Fitting a nanobody to the surface of CheY

This site on the chemotaxis protein CheY, from Pseudomonadota, poses a mixed chemical problem. Leucines and phenylalanines lie among acidic side chains and exposed backbone, so a binder has to cover greasy surface without leaving the polar groups short of partners. All structures and binding effects here are computed predictions, not experimental measurements.

The target sequence is: MYRLMIVDDSMIIRNRISRTTEEQFSVVCMAKNGKEAIDLCKKYQPDIVTIDLTMPEMDGIETIPKLLEVHPSVQILVVSALNDEATGLEALELGASGFLTKPFTENGLLKALNEIVEFIEEED

The starting nanobody is: QLQLVESGGGLVQAGGSMRLSCAASGSTRYHISGWHRQAPGKQRELVAAIIVGSTVYDDSVKGRFTISRDNTKNTVYLQMNSLKVEDTAVYYCARYAQGYGGKIYWGQGTQVTVSS

The predicted pose of the binder on its target:
């Protein structure tokens, strides 16, 4: 069962993602900001991270390359209300695997995560 | 090994349309695909990409270009409409192997020339 970390400053969003994904993924930790996400990623070494781009202290754009420093093989799905093309492009250039706009459907989230799983399995 | 072959380029009149194709052989499970272009004397720039959950476009092509994928043919397309002279460039397809340290696999390129 692939290991998931959820990063979002909203407890409501973290819990929604957790509930949506827990039958197919092992939710190993949740973080409310980028600094916490880096510490937890180092500790738990998740396979996949969902991350919001706008968070207190350290935003998601800043966090993505730091996650890859502590866990180079981690797959990062951005889940953000920021839906402009420039933001999606920047996330891709920093190493994100995908971008999902809020609000998201449960099926859309699971589909995106399952596509990332296919990505991991091809590497393995 | 992944090999990428672009096709569909050539000469087109301004205002016209063209579809580029990028066929992949070898490993086909990379779901992040894109098109870049390089005009003479300029750096290669991203034009469009398919990433998990989304597509992204450079502002200069938004609304005119559409990226799409056919996984059964291991092929990625770039539909280019309302072409402008400034779209003239060599177009390269790419696959992004995030799990391989962020490597980008490039095709050989196909020339698109838009005449006025």
């Amino acid at each position: 069962m692939y290991r998931l970390m959820i990063v979002d400053d909203s407890m409501i969003i973290r819990n929604r993602i957790s509930r949506t994904t827990e039958e197919q993924f092992s939710v190993v930790c949740m973080a409310k900001n980028g600094k916490e996400a880096i510490d937890l990623c180092k500790k738990y070494q998740p396979d996949i991270v969902t991350i919001d781009l706008t968070m207190p202290e350290m935003d998601g754009i800043e966090t993505i390359p730091k996650l890859l420093e502590v866990h180079p093989s981690v797959q990062i799905l951005v889940v953000s209300a920021l839906n402009d093309e420039a933001t999606g492009l920047e996330a891709l250039e920093l190493g994100a695997s995908g971008f999902l706009t809020k609000p998201f459907t449960e099926n859309g989230l699971l589909k995106a995560l399952n596509e990332i799983v296919e990505f991991i399995e091809e590497e393995d | 090994q992944l090999q990428l072959v672009e096709s569909g380029g050539g000469l087109v009149q301004a205002g016209g349309s063209m579809r580029l194709s990028c066929a992949a052989s070898g490993s086909t499970r990379y779901h992040i695909s894109g098109w870049h272009r390089q005009a003479p004397g300029k750096q290669r720039e991203l034009v469009a990409a398919i990433i998990v959950g989304s597509t992204v476009y450079d502002d200069s092509v938004k609304g005119r270009f559409t990226i799409s994928r056919d996984n059964t043919k291991n092929t990625v397309y770039l539909q280019m409409n309302s072409l402008k002279v400034e779209d003239t460039a060599v177009y390269y397809c790419a696959r992004y192997a995030q799990g391989y340290g962020g490597k980008i696999y490039w095709g050989q390129g196909t020339q698109v020339t838009v005449s006025s």

Numbering runs sequentially along each chain and follows no antibody scheme. At the start, the binder's CDR1 loop sits near target F119 and E122, while CDR2 runs along the target backbone at S97 and F99. Each candidate makes one or two swaps in the reference, the best design so far, and is compared with it. Swaps always name binder residues.

What happens with T28Y in CDR1 and V52Y in CDR2? The pair is expected to reduce affinity sharply. In the reference, binder T28 only grazes target E122, whereas V52 pairs its backbone with target S97 and F99 and nestles against A112, E115 and I116. The candidate cannot be placed reliably. Tyrosine may be too large for position 52, though neither swap is tested alone.

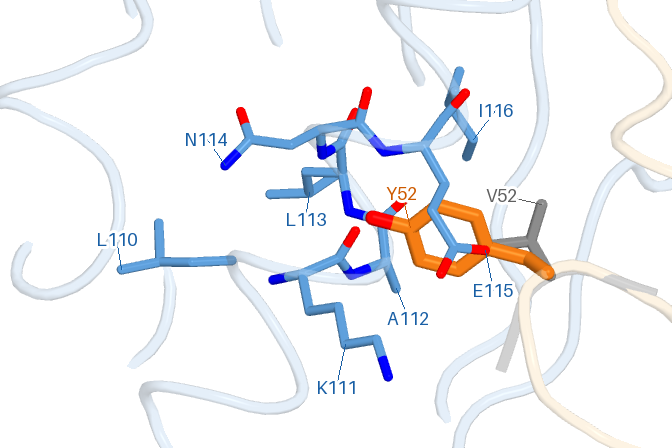
V52Y is overlaid on the earlier pose near target A112, E115 and I116, with the old side chain gray, the new one orange and target residues blue. Here and below, any dashes link polar atoms that lie close in one sampled model; the discussion ignores those that don't recur across predictions.

How about S54F in CDR2 with Q98F in CDR3? These swaps are expected to reduce affinity. Binder S54 originally rests on target F99, and Q98 lightly brushes a patch including target Q75 and G95. With both polar side chains replaced by rings, no dependable pose emerges to show which is responsible.

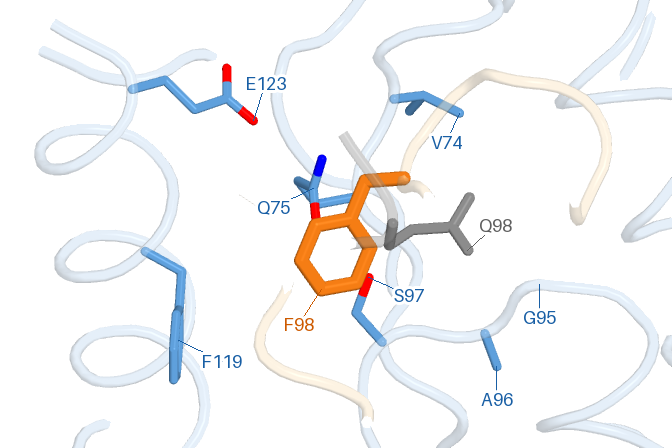
Q98F is shown with target Q75, G95, S97 and F119.

What do V52I and the CDR3 swap Y100R do together? They are expected to enhance affinity greatly, and the candidate becomes the reference. Isoleucine keeps valine's backbone bonds and packing while also reaching target F119, a plausible use for one extra carbon. Arginine hydrogen bonds to the backbone of target F119, I120 and E122, where tyrosine had no lasting contact. Binder Q98 also gains hydrogen bonds to target Q75 and L92. Either swap, or both, could drive the gain.

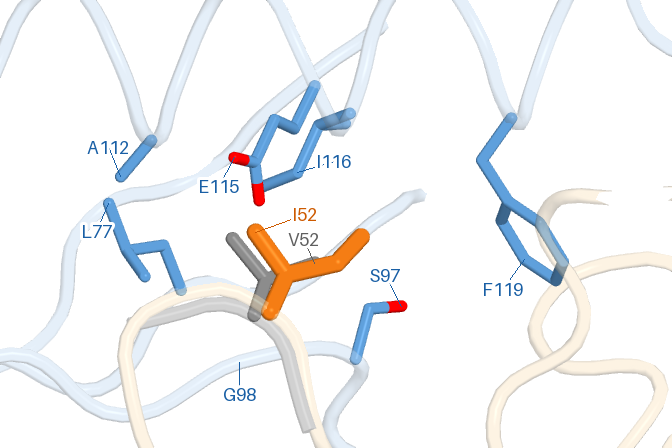
V52I is shown among target S97, A112, I116 and F119.

How does R29K fare alongside A49N? A large drop in affinity is expected. Binder R29 in CDR1 only skims target E122, and A49 in CDR2 skims target L89 and L92. The candidate has no trustworthy pose, and such faint contacts do not explain why.

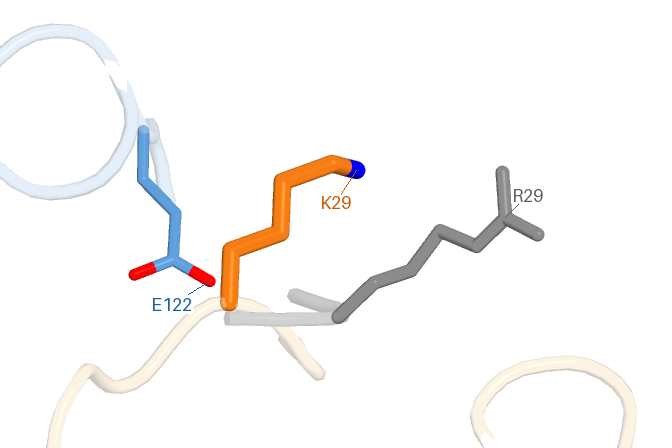
R29K is overlaid on the earlier pose beside target E122.

What if Y57D in CDR2 accompanies Y105G in CDR3? This is expected to reduce affinity substantially. Binder Y57 lies at the fringe of target E85 and L89, and Y105 just reaches target D124. No reliable pose remains after the swaps. Aspartate might be repelled by the nearby glutamate, or glycine might loosen CDR3.

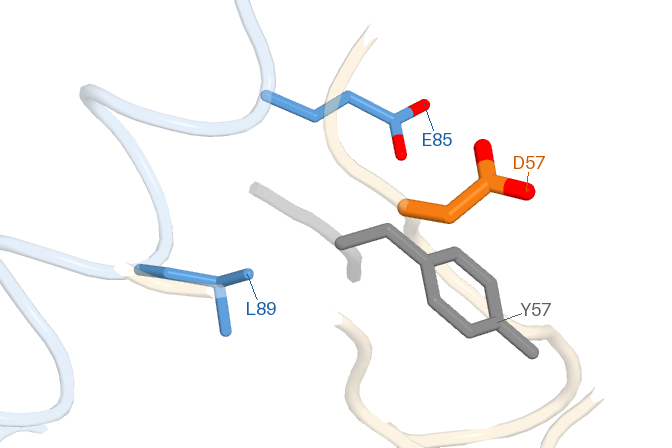
Y57D is shown beside target E85 and L89.

And Y57M with the CDR3 swap G99L? Affinity is expected to fall steeply. Methionine keeps only a glancing touch on target E85, while leucine settles on target F119 in place of glycine's faint contacts around target Q75. Meanwhile, binder Q98 loses its hydrogen bonds to target L92 and A96, and binder L46 leaves target E93. The new packing may come at the cost of displacing its neighbors.

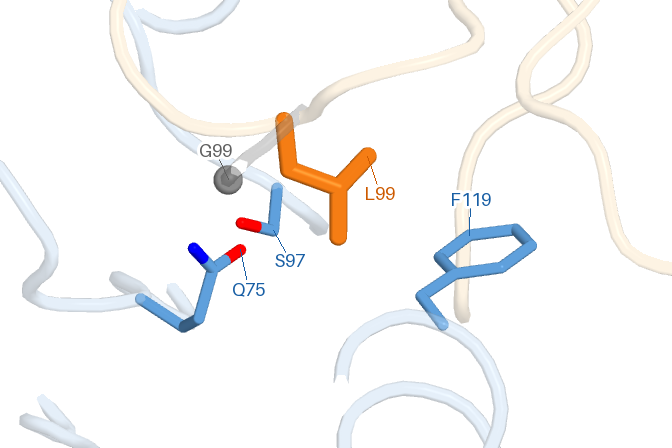
G99L is shown near target Q75, S97 and F119, with the old binder overlaid on the new pose.

What comes of H31W in CDR1 plus Y96V in CDR3? The combination is expected to reduce affinity severely. In the reference, binder H31 is just within reach of target F119 and E122, and Y96 leans on target L92. The candidate's placement is uncertain, so added bulk at 31 and a lost ring at 96 both remain possible causes.

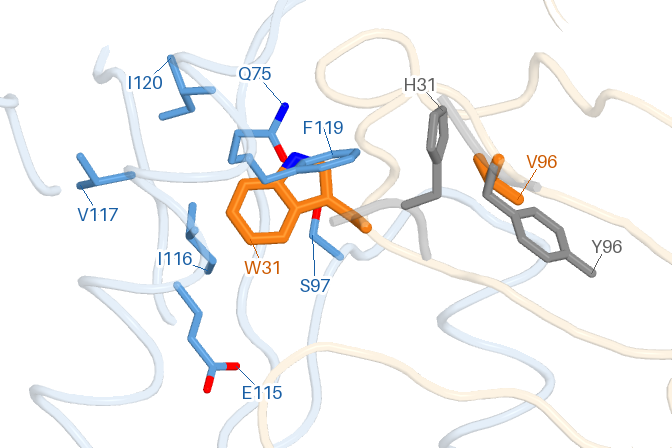
H31W and Y96V are overlaid on the earlier pose with target S97, E115 and F119.

What does Q98R do alone? It is expected to reduce affinity greatly. Glutamine lies along target G95, A96 and S97, hydrogen bonding to the backbone of L92 and A96 and, through its own backbone, to Q75. Arginine trades all this for packing on target F119, and binder I32, L46 and S54 lose contacts too. The shorter, neutral amide probably fits this stretch of backbone in a way arginine cannot.

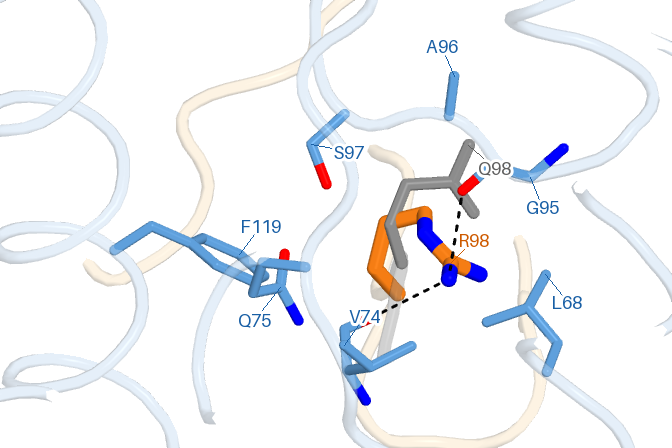
Q98R is shown with target Q75, G95, A96, S97 and F119.

How does the single CDR2 swap V56N fare? It is expected to enhance affinity and is carried into the reference. Valine touches target L89, while asparagine covers G88 as well. Binder I32 gains target L92, and binder S54 exchanges packing on target F99 for a hydrogen bond to its backbone, although binder Q98 gives up some bonds. A polar side chain may suit this spot near acidic target E85.

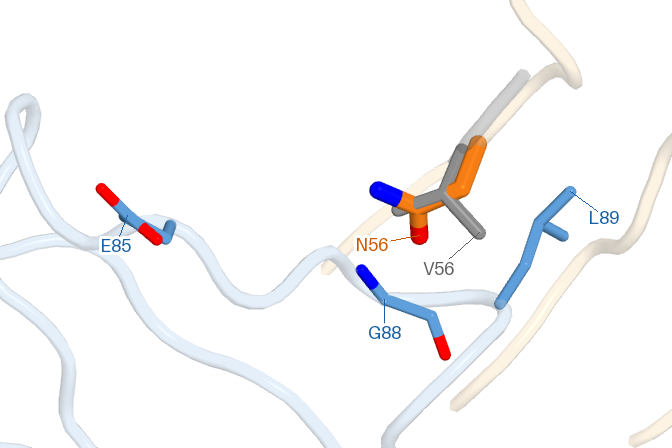
V56N is shown beside target E85, G88 and L89.

What about G99F by itself? Expected affinity is essentially unchanged, so the reference stays. The binder's glycine hardly meets target Q75 and F119, and the new ring finds no consistent partner. The position seems able to hold bulk without profiting from it.

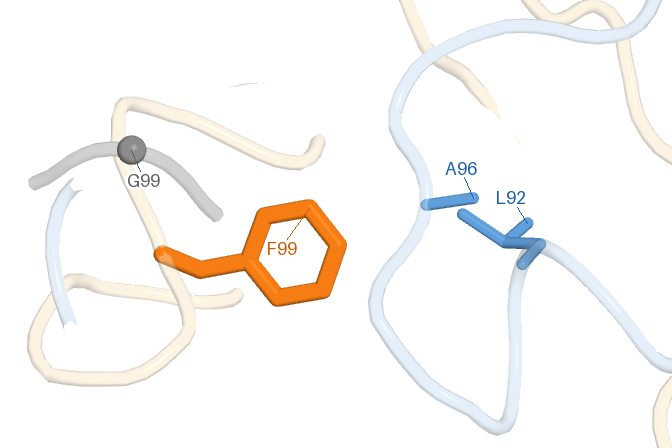
G99F is shown near target L92 and A96, with the old binder overlaid on the new pose.

Where does H31R with R100Y lead? The pair is expected to reduce affinity. Binder H31 now hydrogen bonds to target E115 and E122. Its replacement forms salt bridges with target E118 and E122 but leaves E115, which also loses its salt bridge to binder R69. At position 100, tyrosine meets target L92 and E93, whereas the reference arginine no longer holds a stable contact. The losses at target E115 may outweigh these additions.

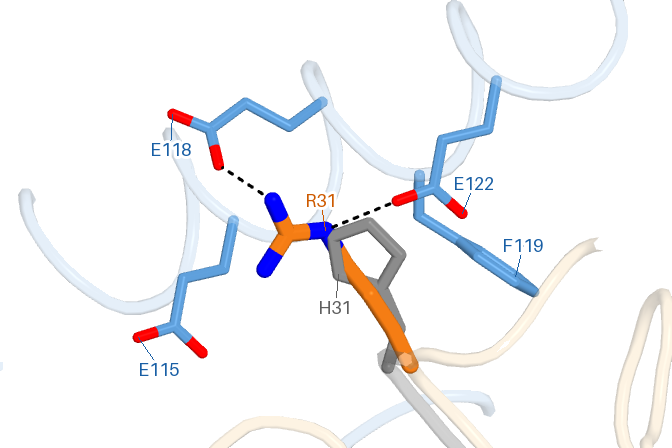
H31R is shown with target E115, E118, F119 and E122.

What follows from the adjacent CDR3 swaps Y96F and A97D? They are expected to reduce affinity markedly. Beforehand, binder Y96 rests on target L92 and A97 grazes target F119, but afterward the complex has no convincing arrangement. Losing the hydroxyl could matter, as could placing a charge beside an aromatic ring on an acidic helix.

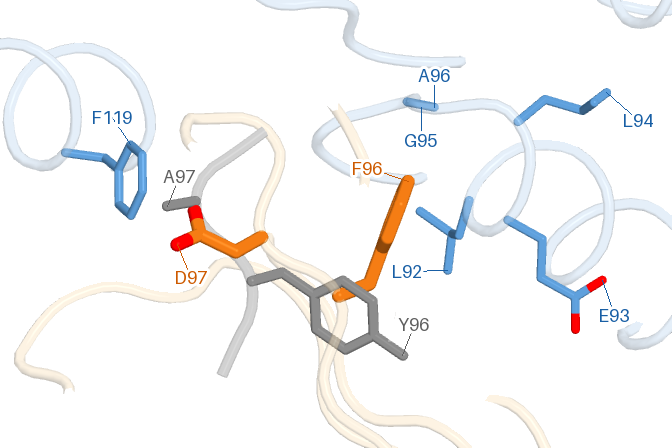
Y96F and A97D are shown with target L92, E93 and F119.

How do Y57F and the CDR3 swap R95N perform? Reduced affinity is expected. Where tyrosine only brushes target L89, phenylalanine spreads over D84, E85, G88, L89 and F99. However, binder N56 loses target G88 and L89, suggesting that the ring takes over its neighbor's space. Neither residue at binder position 95 holds a regular target contact, so any effect there is probably indirect.

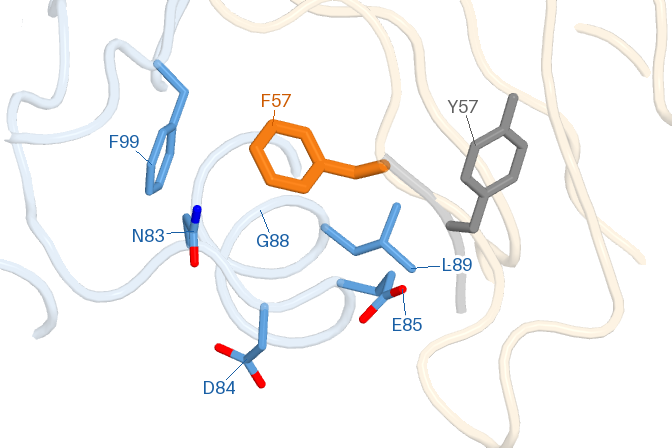
Y57F is shown with target D84, E85, G88, L89 and F99.

What happens when N56K joins A97L? The candidate is expected to enhance affinity and takes over as the reference. Lysine retains target G88 and L89, adds packing on E85 and F99, and hydrogen bonds to the backbone of N83. Leucine, like alanine, scarcely reaches target F119. Binder K62 gains a salt bridge to target E85 and binder Q98 recovers its lost bonds, though I32 and I52 shed some packing. Lysine's long chain and positive tip look suited to this acidic edge, but its share is not isolated.

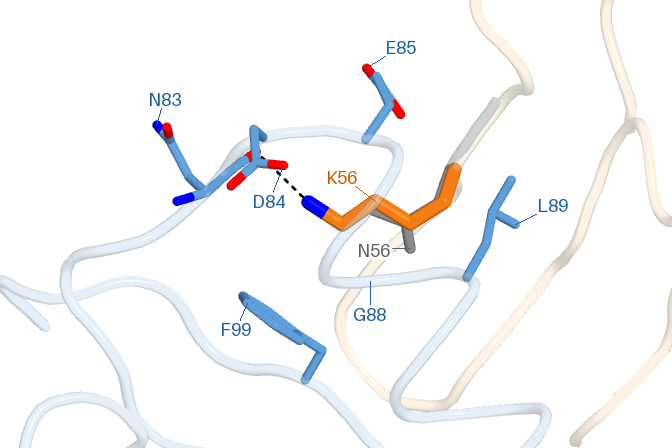
N56K is shown among target N83, E85, G88, L89 and F99.

What is the effect of S54I with Y57W? These swaps are expected to reduce affinity drastically. Binder S54 sits against target F99, and Y57 now offers a backbone hydrogen bond to target E85. Enlarging both may crowd CDR2, though there is no firm pose to confirm it.

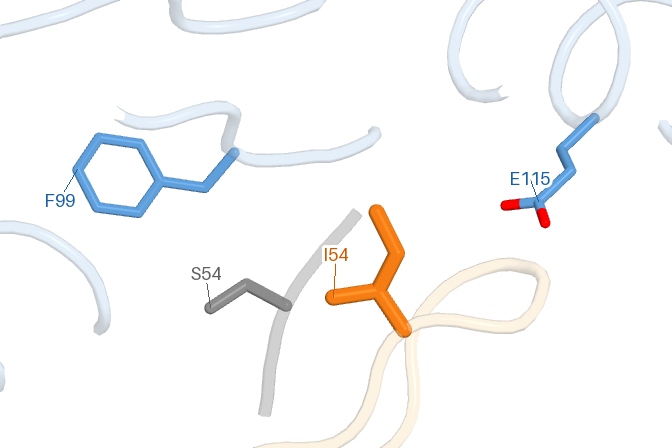
S54I is shown with target F99 and E115.

How does Y96N behave on its own? A large loss of affinity is expected. The binder's tyrosine covers target L92, and with asparagine the complex cannot be modelled with confidence. Since the valine and phenylalanine candidates also fare poorly, the whole tyrosine may matter, for packing or for loop shape.

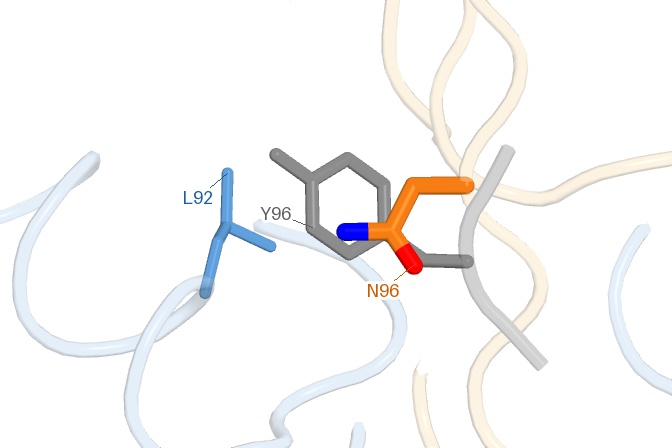
Y96N is shown beside target L92.

What about H31I together with the CDR2 swap G53V? The pair is expected to reduce affinity heavily. Binder H31 hydrogen bonds to target E115 and lies against E118 and F119, while binder G53 just touches target F99. The new pose is unresolved. Isoleucine cannot make a side-chain hydrogen bond, and valine may strain a turn that glycine allows.

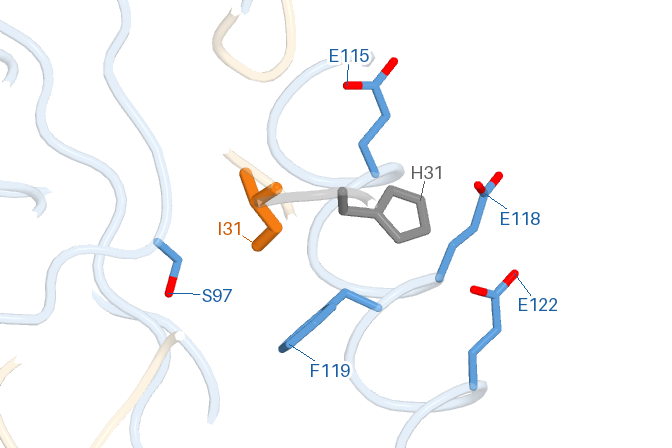
H31I is shown with target E115, E118 and F119.

How does Q98N work with R100Y? It is expected to reduce affinity. Asparagine keeps the hydrogen bond to target A96 but loses those to Q75 and L92, perhaps because it is one carbon shorter. Position 100 remains marginal near target P72 with either residue. Binder R29 gains a salt bridge to target E122, apparently without making up the difference.

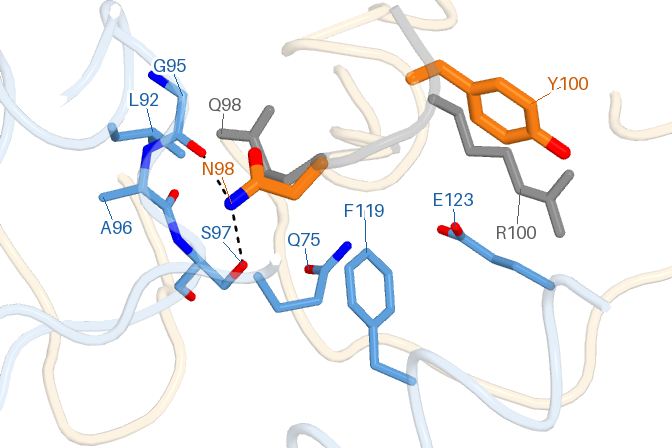
Q98N and R100Y are shown with target Q75, L92, A96 and F119.

What do I32S in CDR1 and I52V produce? They are expected to reduce affinity strongly. Binder I32 presses on target S97 and F119, whereas serine only skims S97. Valine at 52 preserves the backbone pairing and helix packing, but binder H31 and R69 both lose their hold on target E115. The contacts point more toward position 32, though the swaps are not separated.

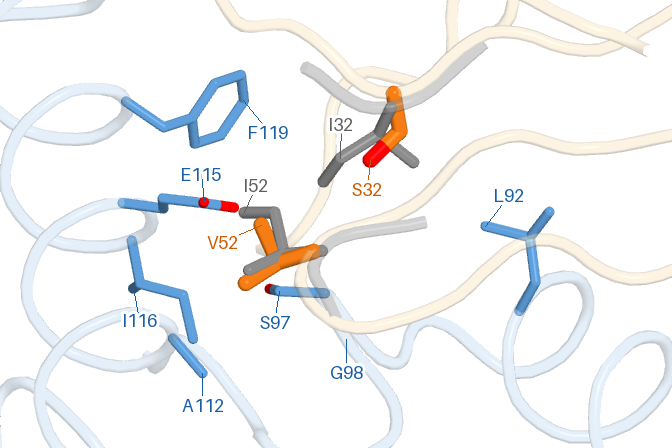
I52V and I32S are shown with target S97, E115, I116 and F119.

The best design overall is the candidate that adds N56K and A97L. Relative to the start it carries V52I, V56K, A97L and Y100R, which together are expected to enhance affinity greatly, and its interface is predicted with confidence.

Its sequence is: QLQLVESGGGLVQAGGSMRLSCAASGSTRYHISGWHRQAPGKQRELVAAIIIGSTKYDDSVKGRFTISRDNTKNTVYLQMNSLKVEDTAVYYCARYLQGRGGKIYWGQGTQVTVSS

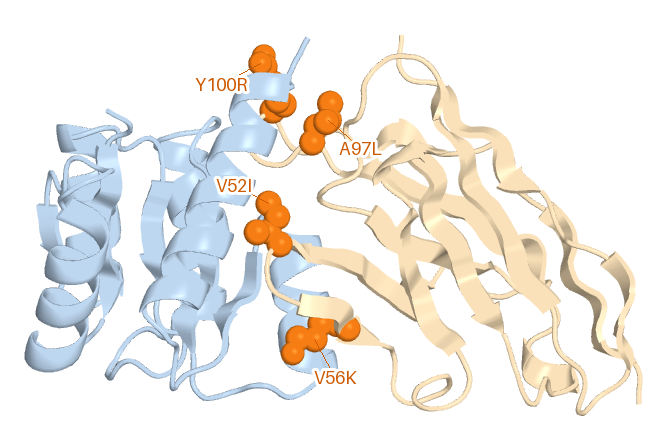
The whole final complex is shown with the target pale blue, the binder pale orange and the side chains that differ from the start as orange spheres.

Against this target, the predictions favor a closely fitted hydrophobic center. Binder I52 pairs with the backbone of target S97 and F99 and packs toward A112 and I116. Around it, binder I32, L46, I51 and Y96 cover a surface that includes target L89, L92 and F119. Branched aliphatic side chains suit positions 32 and 52, and tyrosine is preferred at 96.

At the edges, they favor polar groups with suitable reach: glutamine at binder 98 for the backbone of target L92 and A96, lysine at 56 for target N83 and E85, and histidine at 31 for target E115. The binder's framework residues K62 and R69 add salt bridges to target E85 and E115. Binder L97 and R100 belong to improving pairs, but have no clear role in the final contacts.

The clearest swaps to avoid are Q98R and Y96N. Paired swaps also argue, less directly, against crowding positions 52 to 54, shrinking I32, or replacing H31 or Y57 in the binder. Several candidates gain new contacts and still lose predicted affinity, so each addition is best weighed against what it displaces.